The target is a DUF3630 domain-containing protein from Pseudomonas, and the sequence used here may cover just one domain of it. The site is mostly a helical face with a mix of charged and nonpolar side chains, together with a few loop and strand residues near the N-terminus.

The binder is a nanobody (VHH). Every structure and binding outcome described here is a computed prediction, with no affinity measurement behind it.

Target sequence: MKQLEFEKVGDINSFFPYLCVYFKGESEPFMDVGISEKGVIEFTFYPSKKNVVLSISQWEELSARAQVFLMAELRNKEFE

Starting nanobody: EVQLVESGGGLVQAGGSLRLSCVASGITIGNDELAWYRQPPGNERDWVATILEDFPLYADSVKGRFTVSRDNAKNTLYLQMNSLEPEDTATYYCWDYDKEIWGQGTLVTVSS

Structure prediction before any mutation:
Amino acid sequence: MKQLEFEKVGDINSFFPYLCVYFKGESEPFMDVGISEKGVIEFTFYPSKKNVVLSISQWEELSARAQVFLMAELRNKEFE
Amino acid sequence: EVQLVESGGGLVQAGGSLRLSCVASGITIGNDELAWYRQPPGNERDWVATILEDFPLYADSVKGRFTVSRDNAKNTLYLQMNSLEPEDTATYYCWDYDKEIWGQGTLVTVSS
Repeated sequence: MKQLEFEKVGDINSFFPYLCVYFKGESEPFMDVGISEKGVIEFTFYPSKKNVVLSISQWEELSARAQVFLMAELRNKEFE
Repeated sequence: EVQLVESGGGLVQAGGSLRLSCVASGITIGNDELAWYRQPPGNERDWVATILEDFPLYADSVKGRFTVSRDNAKNTLYLQMNSLEPEDTATYYCWDYDKEIWGQGTLVTVSS
């Protein structure tokens, strides 16, 4: 099972950045983690010709990284 | 030289406790997002816990038994493991998401 990699990406048209998620060694993300204007985590899975397979451990890691990302971004907005 | 070094592993009976340490050198862990993973014998490396600043999150299999913490003054990440079970037997690794660095691992063996 390939390791997940995460990259924060800014978007000038959005209030929050988003967090791209990759399998290590792949050049394109398979999904991102976004934050709605109401502060809700949203997962967007991108279309692909092959299945995306995550272990339960990877799913738990993804959820944890999303929660930490939300906390950090809400804190950043508080100090702007 | 930049490295993370785990220690504190060993043989322990079920129900026992261990405290793992992960000491960083050549870098400052600061506000980095840090994690513990474990690799059971013959299996893939599984996520155990993550901490950013003072905010920890845990895999369901370890919730209530394990506690992750950090001491930035000592440049060290900790994992306190209580109520150990044979299923916790694994090599435990620390990971720094910001620097993308693994430690070398420390073996924990829990006997029944």

Residues are numbered sequentially along each chain, not by an antibody scheme. Target residues are always labelled as such, and all others belong to the nanobody.

In the starting model, framework residues Y37, D46 and W47 meet one end of the helix, around target S57, E60 and E61. CDR1's E33 and CDR3's Y97 both lie against target R65, while CDR2 follows the helix from target A64 to R75. Each design is made from, and compared with, the parent sequence, meaning the best one so far.

## Design 1: L52S/Y97A

With L52S/Y97A, predicted binding is sharply reduced. In the parent sequence, L52 in CDR2 rests on target V68 and M71, while Y97 lies against target F6 and R65 and hydrogen-bonds to target E61. The variant has no reliable bound model, so its contacts are unknown. Shrinking both side chains plausibly removes buried surface at two separate patches, though the cost cannot be divided between them.

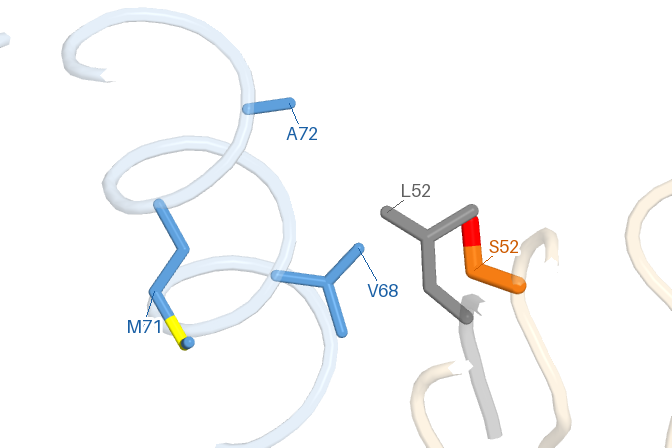
L52S beside target V68, M71 and A72, with the old side chain in gray, the new one in orange and target residues in blue. In every panel, a dashed line is a polar contact in that particular model; the text counts only contacts that most of the models share.

## Design 2: L57H/Y97R

L57H/Y97R ranks far worse than the parent sequence. L57 in CDR2 originally touches target A64 and Q67, and the edited nanobody cannot be placed with confidence. Arginine at 97 gives up the aromatic ring and could bring a positive charge close to target R65. That is a reasonable suspect, but the more polar histidine may contribute too.

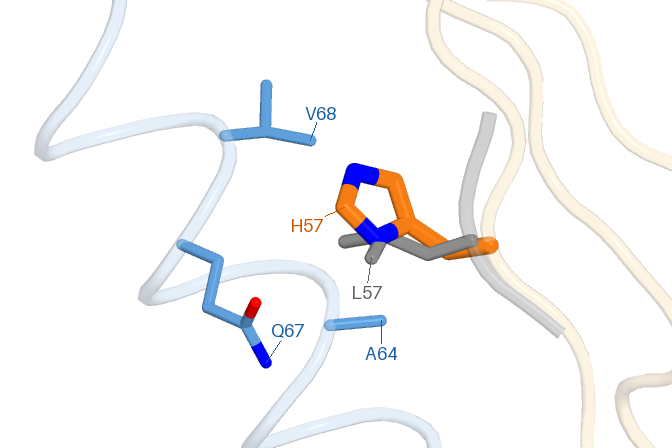
L57H with target A64, Q67 and V68.

## Design 3: E33W/L52D

The pair E33W/L52D is expected to reduce affinity greatly. Before the edits, E33 forms a salt bridge with target R65 and shares target V68 with L52. Afterward, no dependable pose emerges. Tryptophan cannot replace the charge pairing, and aspartate is a poor match for a nonpolar patch, so either edit could be responsible.

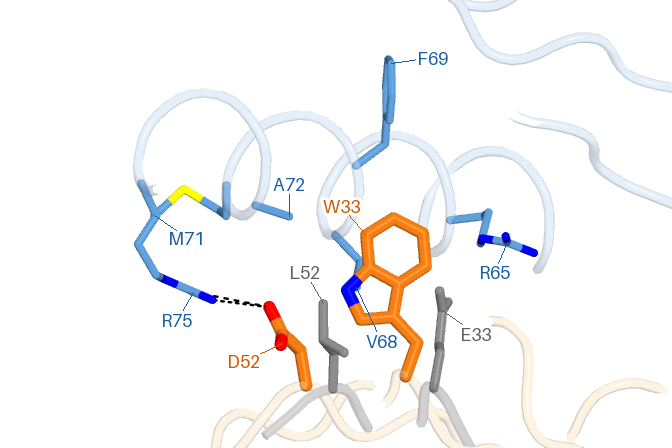
E33W/L52D among target R65, V68, F69, M71, A72 and R75.

## Design 4: L52P/A59I

Predicted binding is much reduced by L52P/A59I. In the parent sequence, L52 covers target V68 and M71, whereas A59 only grazes target E60. The new binding geometry is uncertain. Proline may distort the CDR2 backbone, and the bulkier isoleucine may crowd the edge of the interface.

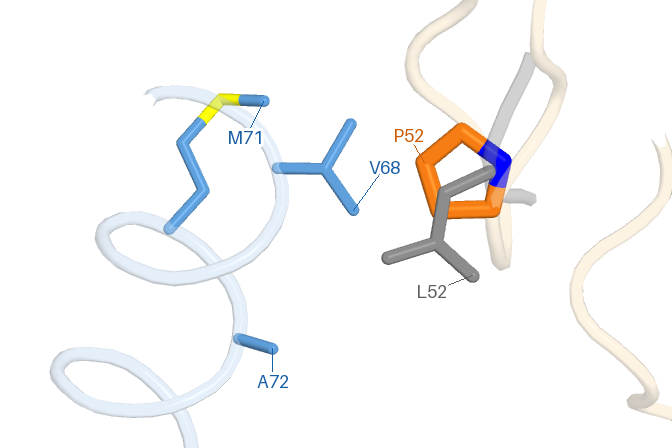
L52P near target V68, M71 and A72.

## Design 5: E53D/F55M

E53D/F55M leaves predicted binding essentially unchanged, and the parent sequence stays. Both CDR2 replacements inherit the old roles: D53 keeps the salt bridge to target R75, and M55 lies against target M71 as phenylalanine does. Preserving charge at one position and nonpolar character at the other seems sufficient here.

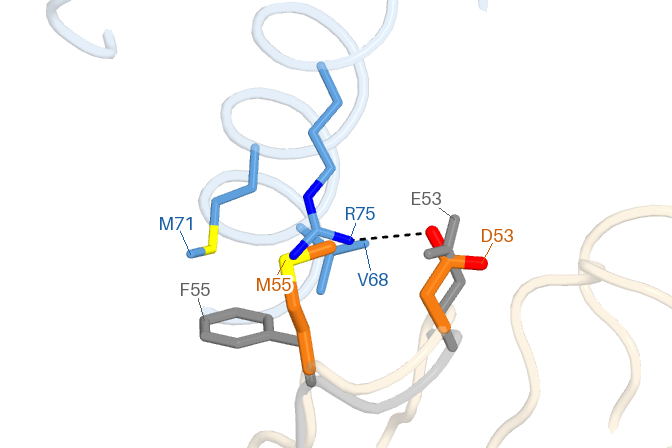
E53D/F55M with target V68, M71 and R75.

## Design 6: E33D/A59D

The design carrying E33D/A59D ranks far worse. It yields no trustworthy complex, so any explanation rests on the old contacts. Aspartate keeps the charge of E33 but is one carbon shorter, and may struggle to reach target R65 and V68. Meanwhile, D59 would put an acid near target E60, which already has the nanobody's D60 close by.

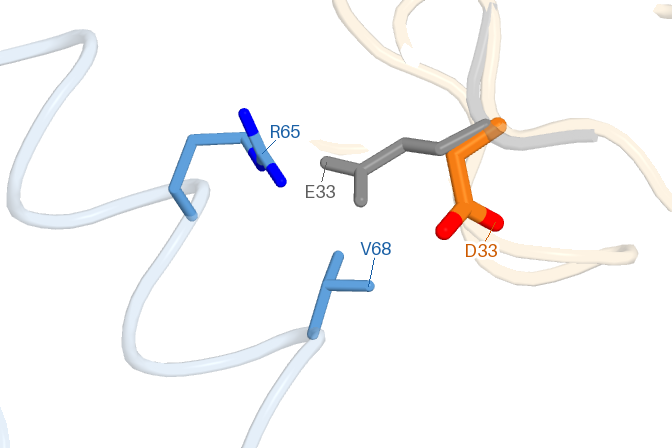
E33D with target R65 and V68, shown by overlaying the variant on the parent sequence's pose.

## Design 7: L52V/L57G

With L52V/L57G, predicted binding is greatly improved, and both edits enter the parent sequence. V52 keeps the contact with target V68 and trades target M71 for target R65. G57 gives up leucine's packing against target A64 and Q67, and only brushes target A64 and V68.

Other parts of CDR2 now engage. T50 meets target R65, D54 forms a salt bridge with target R75, and F55 reaches target A72. In exchange, E33 loses its packing against target R65 and V68, as does E44 against target M1. Less bulk, or glycine's backbone freedom, may let the loop settle better along the helix, although neither edit is tested alone.

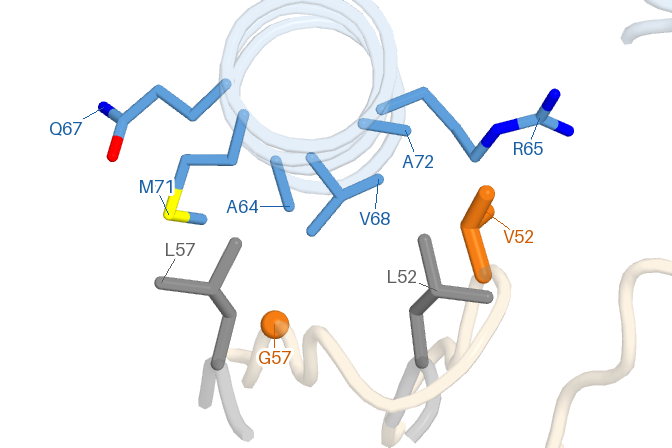
L52V/L57G along target A64, R65, Q67, V68, M71 and A72.

## Design 8: D54E/G57N

D54E/G57N ranks worse than the new parent sequence. E54 still pairs with target R75, and N57 makes fuller contact than glycine, resting on target A64 and hydrogen-bonding to target Q67. However, T50 and Y97 both lose their packing against target R65. One reading is that a side chain at 57 gains local contacts at the expense of the wider fit, though the longer acid at 54 could also shift the loop.

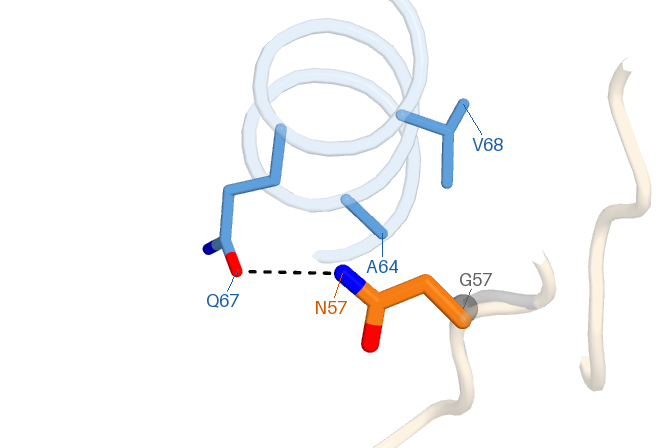
G57N beside target A64, Q67 and V68.

## Design 9: V52M/F55W

V52M/F55W is expected to reduce affinity substantially. M52 contacts target V68 and A72, where valine contacts target R65 and V68. W55 retains phenylalanine's contacts with target V68, M71 and R75 but misses target A72. Around target R65, E33 regains its packing while T50 and Y97 lose theirs. Two larger side chains may be more than this stretch of the interface comfortably holds.

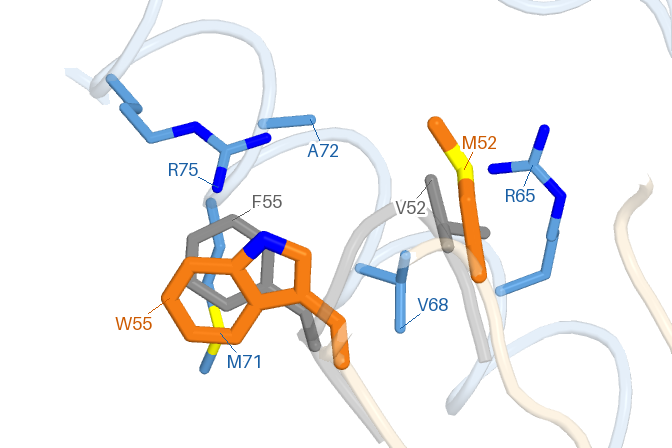
V52M/F55W with target R65, V68, M71, A72 and R75.

## Design 10: E53M/Y58I

Predicted binding is about the same with E53M/Y58I, so neither edit is kept. Methionine replaces the salt bridge from E53 to target R75 with packing against target A72 and R75, and V52 loses contact with target R65. Position 58 has no consistent target contact in either form. The charge at 53 appears replaceable, perhaps because D54 still pairs with the same arginine.

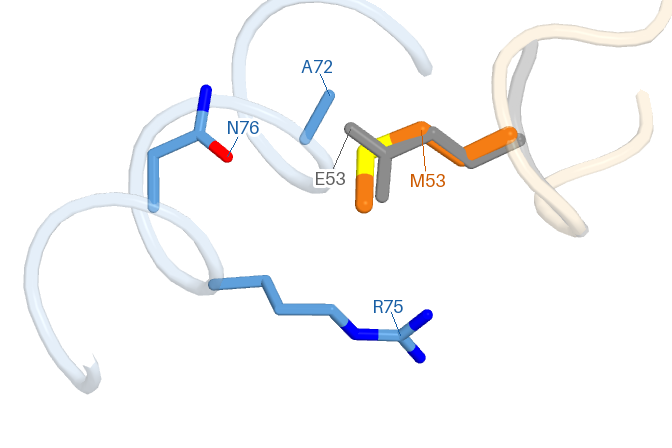
E53M near target A72, R75 and N76.

## Design 11: F55D/Y58I

F55D/Y58I ranks about level with the parent sequence and is not carried forward. The ring that covers target V68, M71, A72 and R75 is gone, and D55 takes over the salt bridge to target R75 from E53 and D54. Position 58 still makes no lasting contact.

Elsewhere, T50 leaves target R65, while in CDR3 W95 gains contact with target K24, and E100 with target E5 and K24. These gains may offset the missing ring. A similar ranking can conceal a rather different set of interactions.

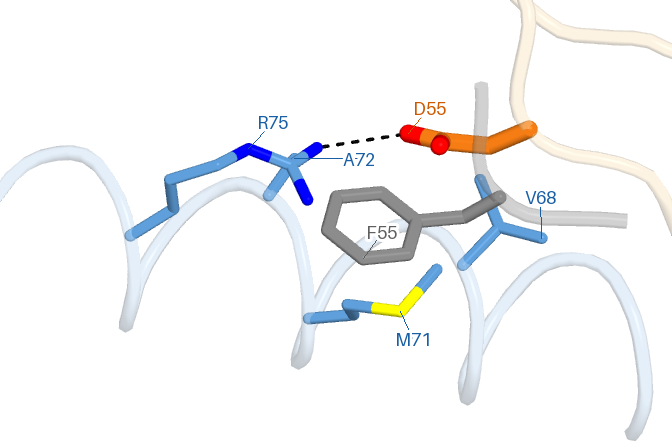
F55D with target V68, M71, A72 and R75.

## Design 12: V52L/E100L

V52L/E100L is expected to enhance affinity, and it becomes the parent sequence. E100 sits near target E5, another acid, and leucine turns that likely repulsion into a packing contact. Position 52 returns to its original leucine, which now lies on target V68 and A72, compared with target R65 and V68 for valine.

T50 also settles against target A64 and V68, and E33 again lies along target R65. Both charge relief and better coverage of the helix are plausible contributors.

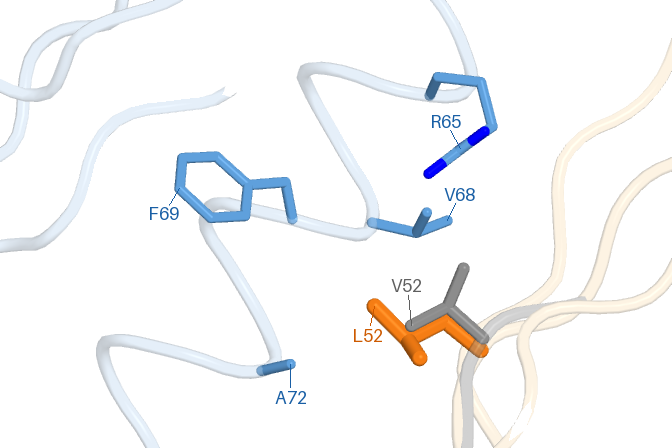
V52L among target R65, V68, F69 and A72.

## Design 13: T50A/E53T

With T50A/E53T, predicted binding is reduced. Alanine loses threonine's contacts with target A64 and V68, and T53 only skims target R75 where glutamate forms a salt bridge. A new backbone hydrogen bond from D60 to target E60 apparently does not compensate. Design 10 tolerates losing the charge at 53, which casts suspicion on T50A, but methionine there supplies packing that T53 lacks.

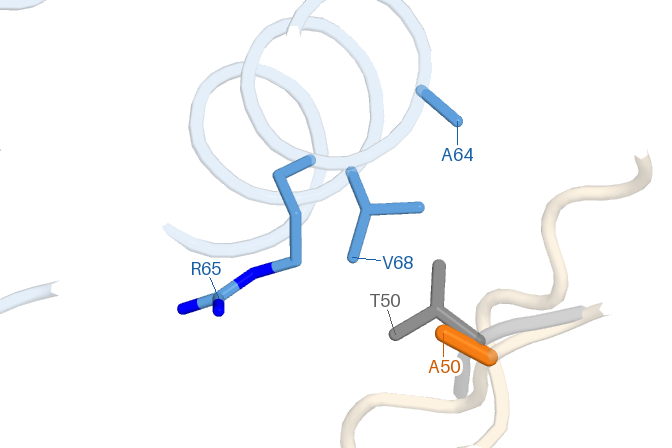
T50A beside target A64, R65 and V68.

## Design 14: D54T/F55Y

D54T/F55Y ranks far worse. T54 loses the salt bridge to target R75 and finds no stable replacement. Y55 still covers target V68, M71 and A72, but no longer target R75. T50 also slips off target A64, while Y37 gains packing against target E61. Loosening the hold on target R75 from two positions at once may explain the drop, and tyrosine's hydroxyl may be awkward at this largely nonpolar patch.

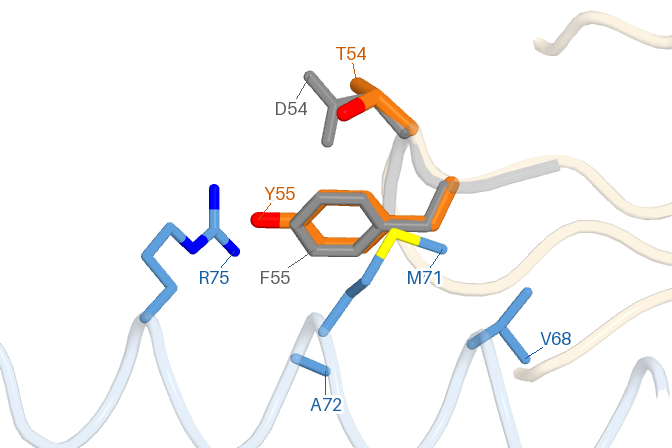
D54T/F55Y with target V68, M71, A72 and R75.

## Design 15: L52F/P56Y

The combination L52F/P56Y is expected to reduce affinity. Locally, little changes: F52 touches target V68 and A72 as leucine does, and Y56, like proline, only grazes target V68. But T50 loses target A64 and V68, even as Y37 gains packing against target E61 and D60 a backbone hydrogen bond to target E60. Extra bulk or the loss of proline's rigidity could be changing how CDR2 sits.

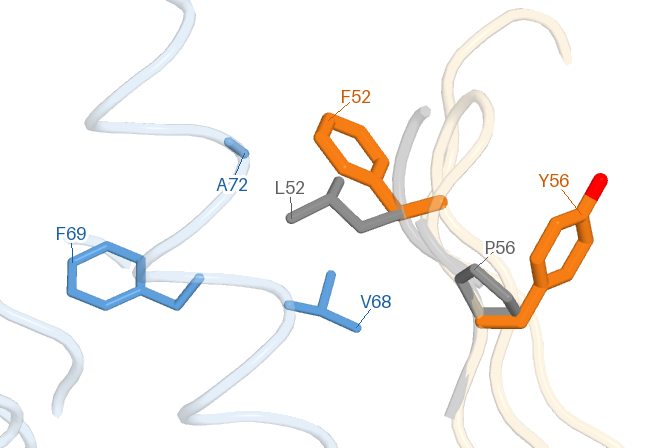
L52F/P56Y near target V68, F69 and A72.

## Design 16: G57S/L100P

Predicted binding is strongly reduced with G57S/L100P. Serine, like glycine, makes only glancing contact with target A64 and V68. Proline gives up leucine's packing against target E5 and just skims target E5 and K24. T50 loses target A64 and V68, L52 loses target A72, and Y37 gains packing and a hydrogen bond with target Q3. This suggests a shift in the nanobody's seating, which could come from either the added side chain at 57 or a constrained CDR3 backbone.

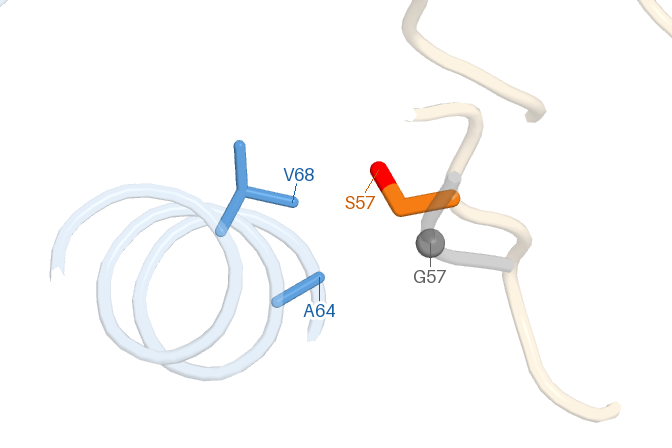
G57S beside target A64 and V68.

## Design 17: F55L/L100I

F55L/L100I ranks worse than the parent sequence. L55 reaches the same residues as phenylalanine, target V68, M71, A72 and R75. I100 makes only faint contact with target E5 where leucine packs against it, and T50 again loses target A64 and V68. Both edits preserve nonpolar character, so side-chain shape is the likelier cause.

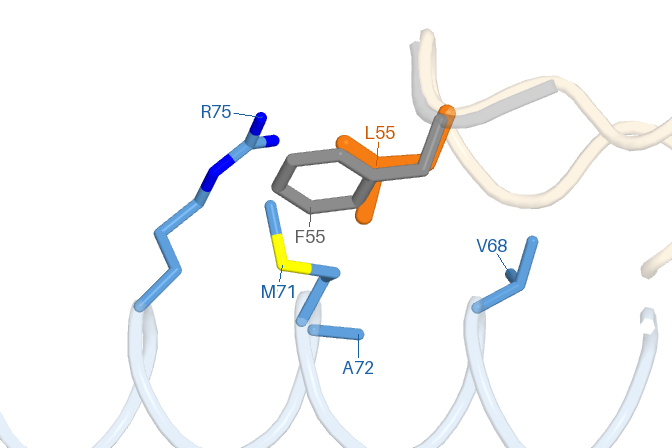
F55L with target V68, M71, A72 and R75.

## What this target wants from a binder

The best overall is design 12, which ranks far better than the starting nanobody and has a confidently predicted interface. Because position 52 returns to leucine, its net edits are just L57G/E100L.

Final nanobody: EVQLVESGGGLVQAGGSLRLSCVASGITIGNDELAWYRQPPGNERDWVATILEDFPGYADSVKGRFTVSRDNAKNTLYLQMNSLEPEDTATYYCWDYDKLIWGQGTLVTVSS

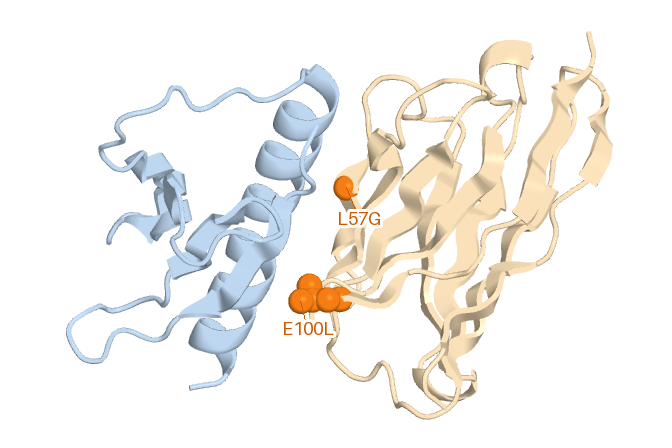
The whole final complex, with the target in pale blue, the nanobody in pale orange and the side chains changed from the start, L57G/E100L, as orange spheres.

The predictions favor a CDR2 that fits closely over the nonpolar patch of target A64, V68, M71 and A72. That means threonine at 50, a medium aliphatic residue such as leucine or valine at 52, and glycine at 57. Phenylalanine at 55 covers the patch broadly, although designs with methionine or aspartate there hold level with their parent sequences. Near target E5, the favored design has leucine at 100 in place of an acid.

The helix's arginines are matched by acids: E33 for target R65, and E53 and D54 for target R75. Individual bridges to target R75 appear negotiable when another acid pairs with it and new contacts make up the difference. Y97 spans target F6, E61 and R65, and both designs that replace it rank far worse. Framework residues Y37, E44, D46, W47 and W102 complete the modelled interface, but their preferences are untested.

The predictions disfavor designs with serine, aspartate, proline or larger side chains at 52, tryptophan, tyrosine or leucine at 55, alanine at 50, proline or isoleucine at 100, or replacements for E33 or G57. Since the edits all come in pairs, these are patterns across designs and not verdicts on single residues. Above all, the predictions favor preserving the fit of the whole loop: several lower-ranked designs keep most contacts at the edited positions while T50 loses its hold on the helix.